# Minibinder mutations against a Clostridium CoA-binding protein

Target, the CoA-binding protein from Clostridium: MEVKDLMYMKNWVVVGDVKNENKYANKILKALKERGFNVSGIHYAGGASIFKSLKEVPYNIDVIDLCINPVKGYEYIKEAKDLGIKHILIQPGAESEAILNYCKENHIEVFQDCALVQLRKIEEGKAER

Starting binder: NLFKGFTDARYMDFHAAFYKIMDSVEANGGKLTPETKAYIKRKAAENGVDPDELLAIVERIYQ

Computed backbone of the complex, before any changes:
């Protein structure tokens, strides 16, 4: 499975500072919504269409876009294992040895890439090849 | 280790630097010029990140 295959899965969450318009997590959440993905934000503060934990999300999650410091991110990865979530897209800066080892040990597929770049590649037709 | 010693503040500075790298690469049609690769290494060093590891991540993304 390649990272481009994730972009055809419809049910996503974005973990990070999704309410701050100056942050990657916000830009990614907006970009996915604009392109018809079923996507919600994950942030401890909550909000409209923003859940405090993965278990609160009212749909089966296909992909987690992890866009948060890896210390905080590790807690969400442990929850992902408990919920049987199998695909994590880790944004640059969000990975750690602990996260990568945990996912490998628990058969969670991890992709170190950028959702915004992948969306542009699809729009440019590069994913058709 | 790319994230050895990361704090919330360092993560946010690194993340902002990555935005600038991404803007530069996207302006060049998604291609990594030698100048952009050198810039990536400098930004990695400035943020306490292994330059070769960050460059490898960016190269994987923009393949």
């Amino acid at each position: 499975m390649e990272v481009k295959d994730l972009m055809y899965m419809k049910n996503w969450v974005v973990v990070g500072d999704v309410k701050n318009e100056n942050k990657y997590a916000n830009k990614i959440l907006k970009a996915l919504k604009e392109r018809g993905f079923n996507v919600s934000g994950i942030h401890y503060a909550g909000g409209a269409s923003i859940f405090k934990s993965l278990k609160e999300v009212p749909y089966n999650i296909d992909v987690i876009d992890l866009c948060i410091n890896p210390v905080k991110g590790y807690e969400y990865i442990k929850e992902a294992k408990d919920l049987g979530i199998k695909h994590i897209l880790i944004q640059p800066g969000a990975e750690s040895e602990a996260i990568l080892n945990y996912c490998k040990e628990n058969h969670i597929e991890v992709f170190q890439d950028c959702a915004l770049v992948q969306l542009r590649k699809i729009e440019e037709g590069k994913a058709e090849r | 280790n790319l994230f050895k010693g990361f704090t919330d503040a360092r993560y946010m500075d690194f993340h902002a630097a990555f935005y600038k790298i991404m803007d530069s690469v996207e302006a060049n049609g998604g291609k990594l010029t030698p100048e952009t690769k050198a810039y990536i290494k400098r930004k990695a060093a400035e943020n306490g990140v292994d330059p070769d590891e960050l460059l490898a991540i960016v190269e994987r993304i923009y393949q």

All structures here are computed, and each effect comes from comparing predicted interfaces rather than from measurement.

## Trial 1: M to Y at position 22

What M to Y at position 22 does to predicted binding, relative to the starting design, is improve it. In the binder's first helix, M22 rests against target Y24, C114 and L116. Tyrosine keeps Y24 and L116 and trades C114 for V117, so its broad ring may cover this nonpolar patch better. The variant becomes the parent sequence, the best so far and the base for further mutations.

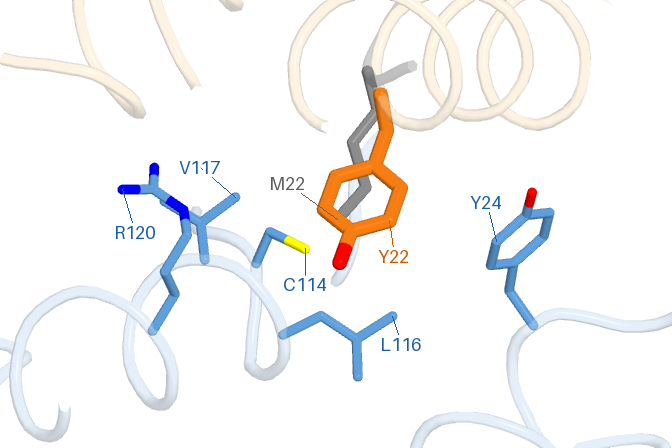
M to Y at position 22, with the old side chain gray, the new one orange, and target residues including Y24, L116 and V117 blue. These views use one predicted model apiece and draw its polar contacts as dashes; some don't hold up in repeat predictions, and the text doesn't count them.

## Trial 2: H to F at position 15

H to F at position 15 yields a binder predicted to grip the target less firmly than the parent sequence. H15, in helix 1, only grazes target Y24, C67, P92 and G93. The variant has no reliable modelled placement, so contacts cannot explain the loss. Histidine stays.

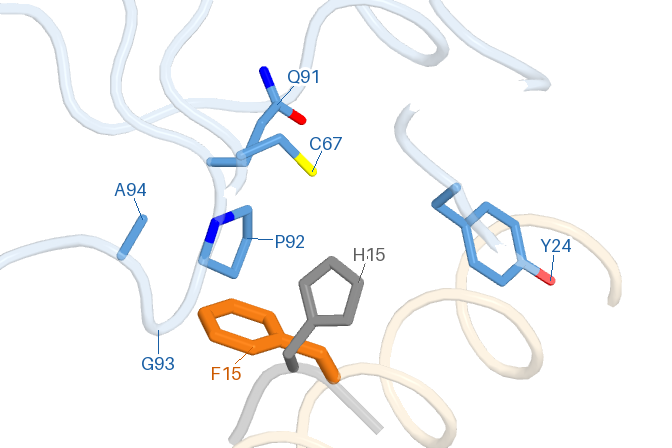
H to F at position 15, overlaid on the earlier pose near target Y24, C67, P92 and G93.

## Trial 3: D to A at position 23

D to A at position 23, compared with the parent sequence, is predicted to reduce affinity. D23, in helix 1, hydrogen-bonds to target Y24, which alanine's methyl group cannot do. That may account for the drop, though the variant's position on the target is uncertain. Aspartate is retained.

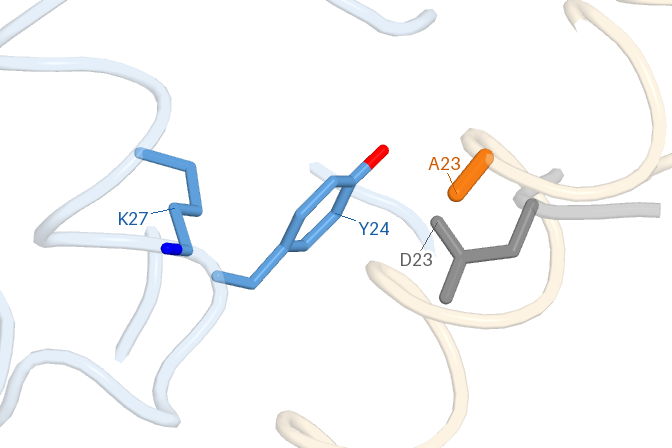
D to A at position 23, beside target Y24 and K27.

## Trial 4: I to G at position 61

According to the prediction, I to G at position 61 makes the binder much worse at holding the target. I61, in helix 3, lies against target D113, C114 and V117, and its backbone hydrogen-bonds to K121. No dependable pose emerges with glycine, which removes the side chain and may also loosen the helix. The mutation is dropped.

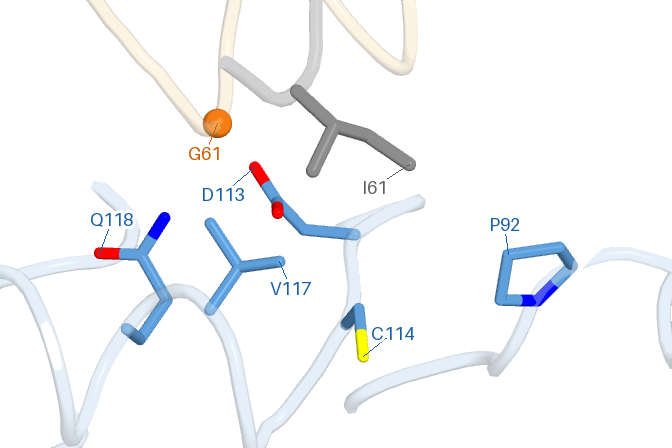
I to G at position 61, near target D113, C114 and V117.

## Trial 5: I to W at position 61

The predicted effect of I to W at position 61 is to reduce binding sharply relative to the parent sequence. Again the binder cannot be placed with confidence. With both glycine and tryptophan faring badly, the space by target D113, C114 and V117 seems to suit a medium-sized nonpolar side chain. I61 remains.

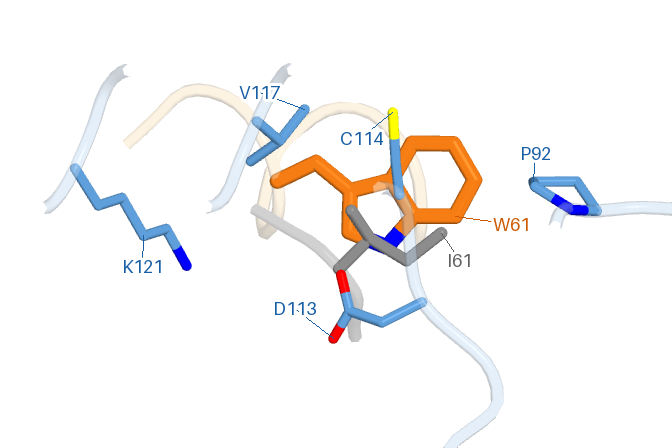
I to W at position 61, near target C114, V117 and K121.

## Trial 6: Y to K at position 22

Y to K at position 22 yields a binder expected to grip far less firmly than the parent sequence. The model finds no convincing arrangement to replace the packing of Y22 on target Y24, L116 and V117. A charged amine probably suits this greasy patch less than either methionine or tyrosine does. Y22 stays.

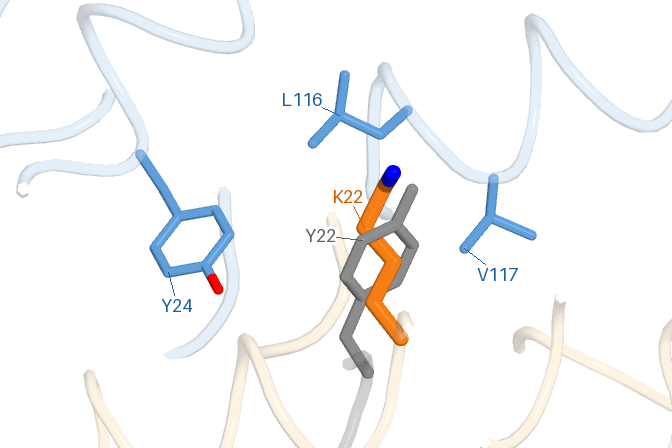
Y to K at position 22, overlaid on the earlier pose by target Y24, L116 and V117.

## Trial 7: I to Y at position 57

Compared with the parent sequence, I to Y at position 57 is predicted to enhance affinity. I57, in helix 3, makes no lasting contact with the target. Tyrosine reaches target P92 and E95 and hydrogen-bonds to both E95 and the G93 backbone, suggesting that this loop rewards a long ring with a polar tip.

The binder also shifts: its H15 gains a hydrogen bond to the target's Y24 backbone, while its Y19 loses one to target Q91. The mutation is carried forward.

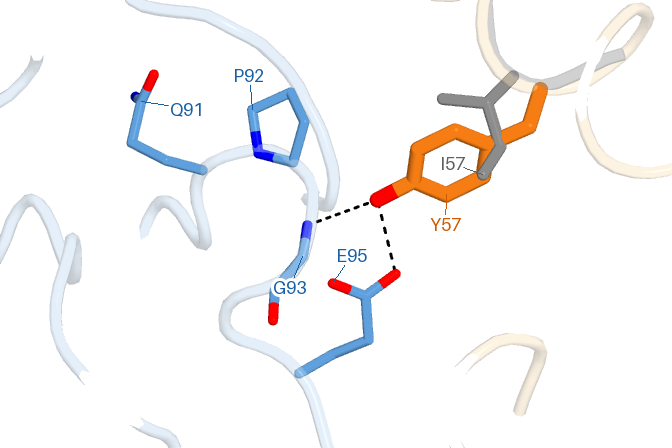
I to Y at position 57, beside target P92, G93 and E95.

## Trial 8: Y to R at position 11

In the prediction, Y to R at position 11 leaves the binder about as good at holding the target as the parent sequence. Y11, in helix 1, covers target I68, N69, P70, G93 and A94. Arginine keeps only P70 and G93 but forms a salt bridge with E95. The pose moves, and binder F3 loses target G93 and E95. The new charge pair may offset the lost packing. Y11 is kept.

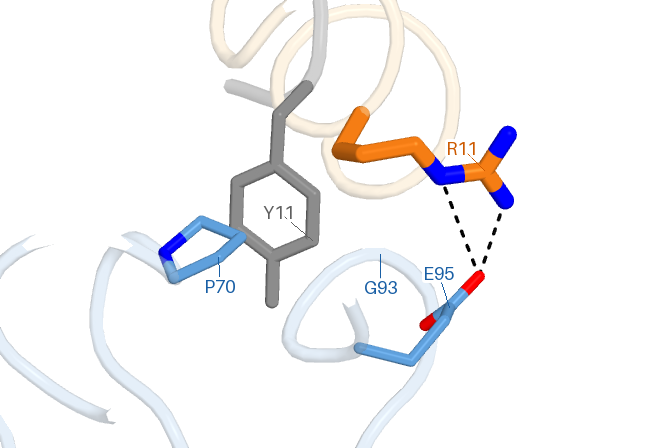
Y to R at position 11, with the old binder overlaid on the new pose near target P70, G93 and E95.

## Trial 9: Y to N at position 57

What Y to N at position 57 does to modelled binding, relative to the parent sequence, is reduce it. The packing and hydrogen bonds of Y57 along target P92, G93 and E95 disappear, and the binder shifts. Asparagine is polar but, like isoleucine, makes no consistent contact, so reach appears to matter here. Y57 remains.

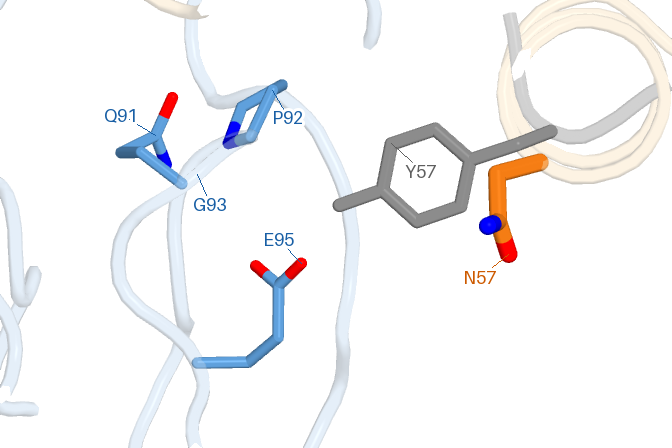
Y to N at position 57, near target P92, G93 and E95.

## Trial 10: R to Q at position 10

R to Q at position 10 yields a binder predicted to grip much more firmly than the parent sequence. Neither residue steadily touches the target from this helix 1 position, so direct contacts do not explain the gain.

The pose changes: the binder's G5 backbone hydrogen-bonds to target E97, its D8 meets V71, and its Y11 gives up I68 and N69 while gaining S96. Removing a positive charge may indirectly alter how the helix settles. Q10 joins the parent sequence.

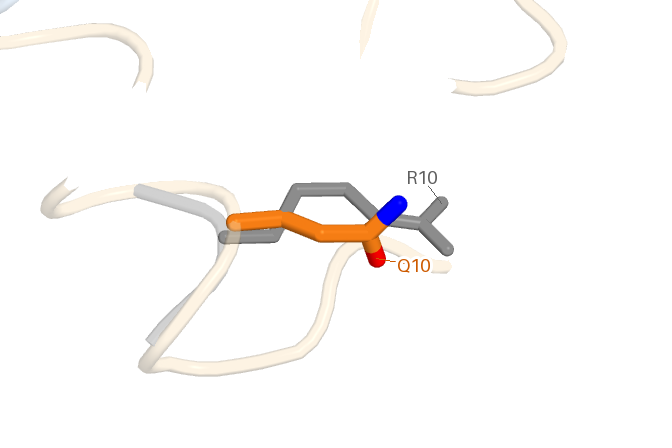
R to Q at position 10, with the old binder overlaid on the new pose and no target residue close enough to draw.

## Trial 11: Y to F at position 62

Y to F at position 62, compared with the parent sequence, is predicted to lower affinity. At the end of helix 3, Y62 hydrogen-bonds to target Y24 and sits against P92, C114 and V117. Phenylalanine retains only P92. The missing hydroxyl probably holds the ring in place as well as supplying a bond. Tyrosine is retained.

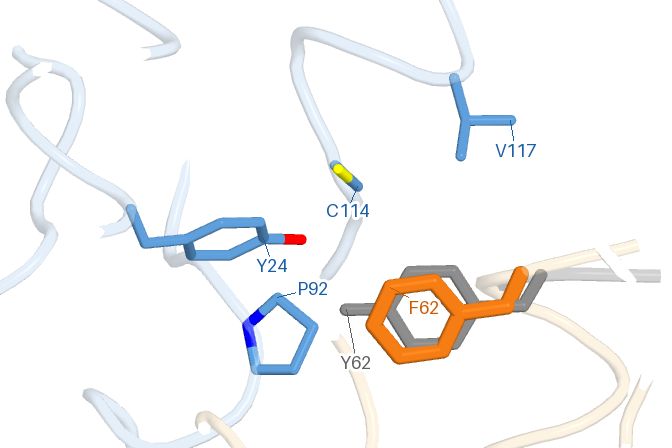
Y to F at position 62, among target Y24, P92, C114 and V117.

## Trial 12: H to F at position 15

According to the prediction, H to F at position 15 makes the current parent sequence better at holding the target. H15 now touches target I68 and N69 and hydrogen-bonds to the G93 backbone. Phenylalanine gives up that bond but nestles against C67, I68, G93 and A94, a largely nonpolar surface. Binder D8 and Y11 pick up target N69, and binder F3 regains G93.

The same mutation lowers predicted binding in trial 2. Y57 and Q10 have since moved the binder, plausibly bringing position 15 to a spot that suits phenylalanine. F15 is carried forward.

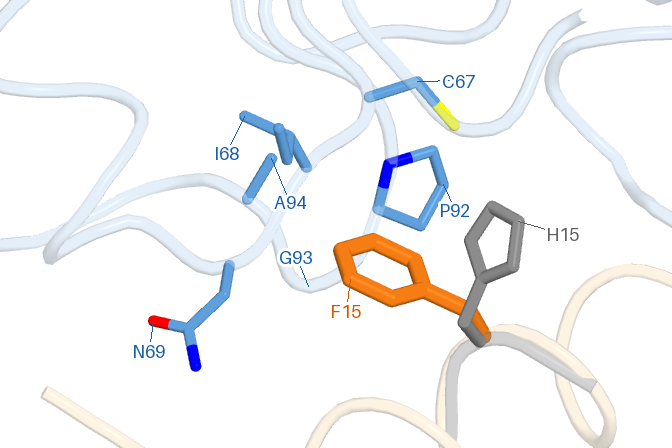
H to F at position 15, with the old binder overlaid on the new pose by target C67, I68, G93 and A94.

## Trial 13: F to E at position 18

The computed effect of F to E at position 18 is a large reduction in binding relative to the parent sequence. F18, in helix 1, lies on target Y24, P92 and G93. The variant has no trustworthy pose, but glutamate would replace ring packing with a charge that is probably costly to bury. F18 stays.

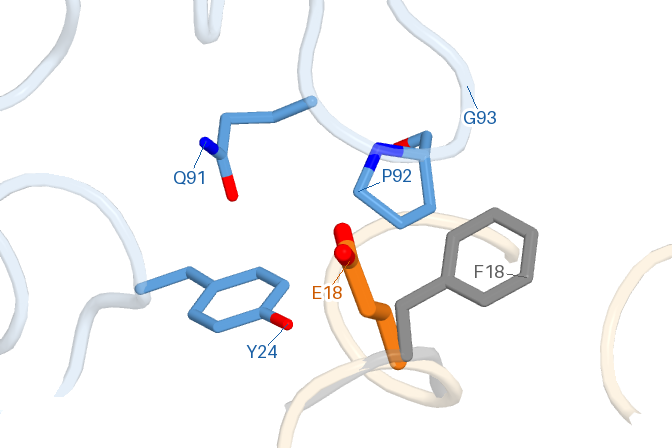
F to E at position 18, overlaid on the earlier pose near target Y24, P92 and G93.

## Trial 14: Y to W at position 62

Y to W at position 62 yields a binder modelled to grip far less firmly than the parent sequence. Y62 touches target Y24, P92 and V117, hydrogen-bonds to Y24, and makes a backbone hydrogen bond to R120. Tryptophan, like phenylalanine, keeps only P92, and binder D8 and Y11 lose target N69. The site seems to need tyrosine's particular shape and hydroxyl, so Y62 remains.

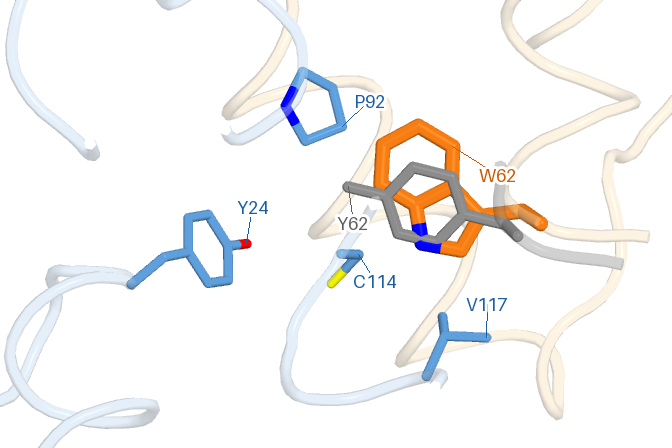
Y to W at position 62, among target Y24, P92 and V117.

## Trial 15: F to W at position 15

Compared with the parent sequence, F to W at position 15 is predicted to reduce affinity greatly. Tryptophan keeps phenylalanine's contacts with target C67, I68, G93 and A94 and adds N69. However, binder D8 and Y11 lose N69, and binder F3 leaves target G93. The bulkier ring may displace its neighbors, though contacts alone do not explain so large a drop. F15 is kept.

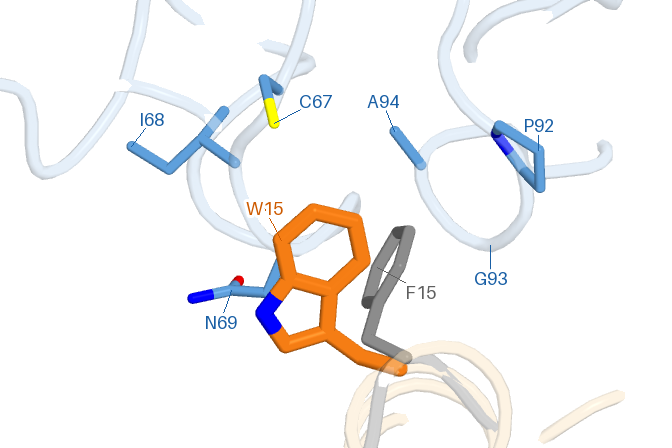
F to W at position 15, with the old binder overlaid on the new pose near target C67, I68, N69 and A94.

## Trial 16: R to I at position 60

By the prediction, R to I at position 60 makes the binder much worse at holding the target. R60, in helix 3, hydrogen-bonds to the backbone of target Q112. Isoleucine is shorter, has no side-chain donor and makes no stable contact. Binder D8 and Y11 again lose target N69. The arginine likely anchors this edge of the interface, and it stays.

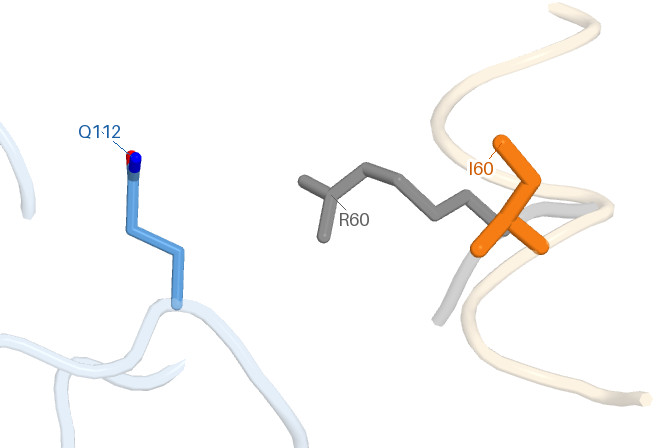
R to I at position 60, near target Q112.

## Trial 17: E to S at position 53

What E to S at position 53 does to predicted binding, relative to the parent sequence, is weaken it. Neither residue holds a contact with the target from this helix 3 position, and the only change, binder F15 touching target N69, does not explain the loss. Serine may support the helix less well than glutamate. E53 is retained.

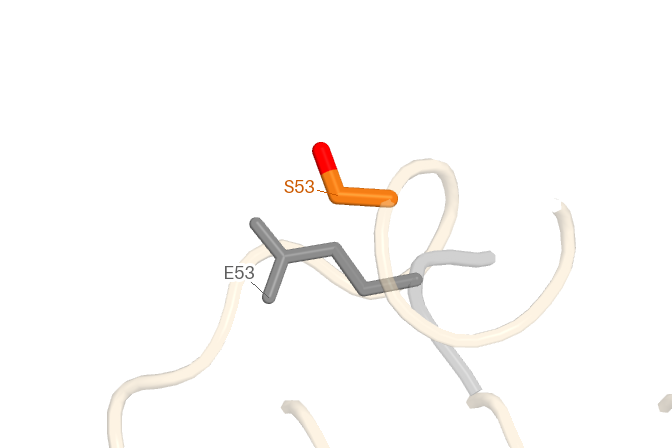
E to S at position 53, with no target residue close enough to draw.

## Final design

The best design, from trial 12, carries Q10, F15, Y22 and Y57. Its modelled interface is confident, and its predicted binding is far better than that of the starting design.

Final binder: NLFKGFTDAQYMDFFAAFYKIYDSVEANGGKLTPETKAYIKRKAAENGVDPDELLAYVERIYQ

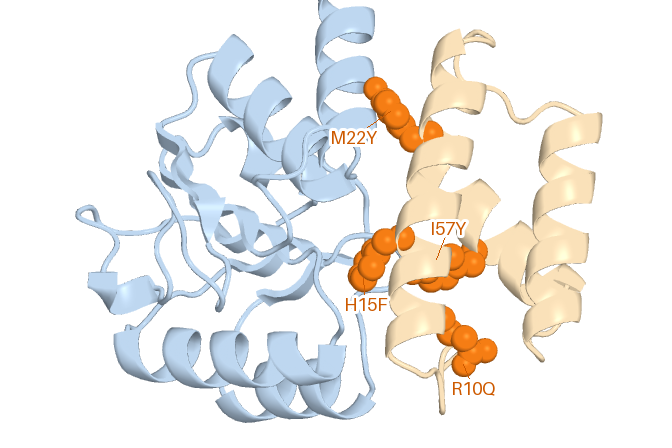
The final complex, with the target pale blue, the binder pale orange and the mutated side chains as orange spheres.

## What the target wants from a binder

The predictions favor an aromatic face on binder helix 1: F15 against target C67, I68, G93 and A94, F18 on Y24 and P92, and Y22 on Y24, L116 and V117. Phenylalanine at 15 helps only once Q10 and Y57 are present. Binder position 11 accepts tyrosine or arginine in the background tested.

On helix 3, they favor Y57 reaching the target's P92 to E95 loop, R60 bonding to the Q112 backbone, a medium-sized nonpolar residue at 61 beside C114, and Y62 bonding to Y24. Glutamine at binder position 10 and glutamate at 53 are preferred despite lacking direct contacts.

The predictions argue against glutamate at binder position 18, lysine at 22, tryptophan at 15, 61 or 62, and glycine at 61. They also disfavor giving up the hydrogen-bonding side chains of D23, Y57, R60 and Y62.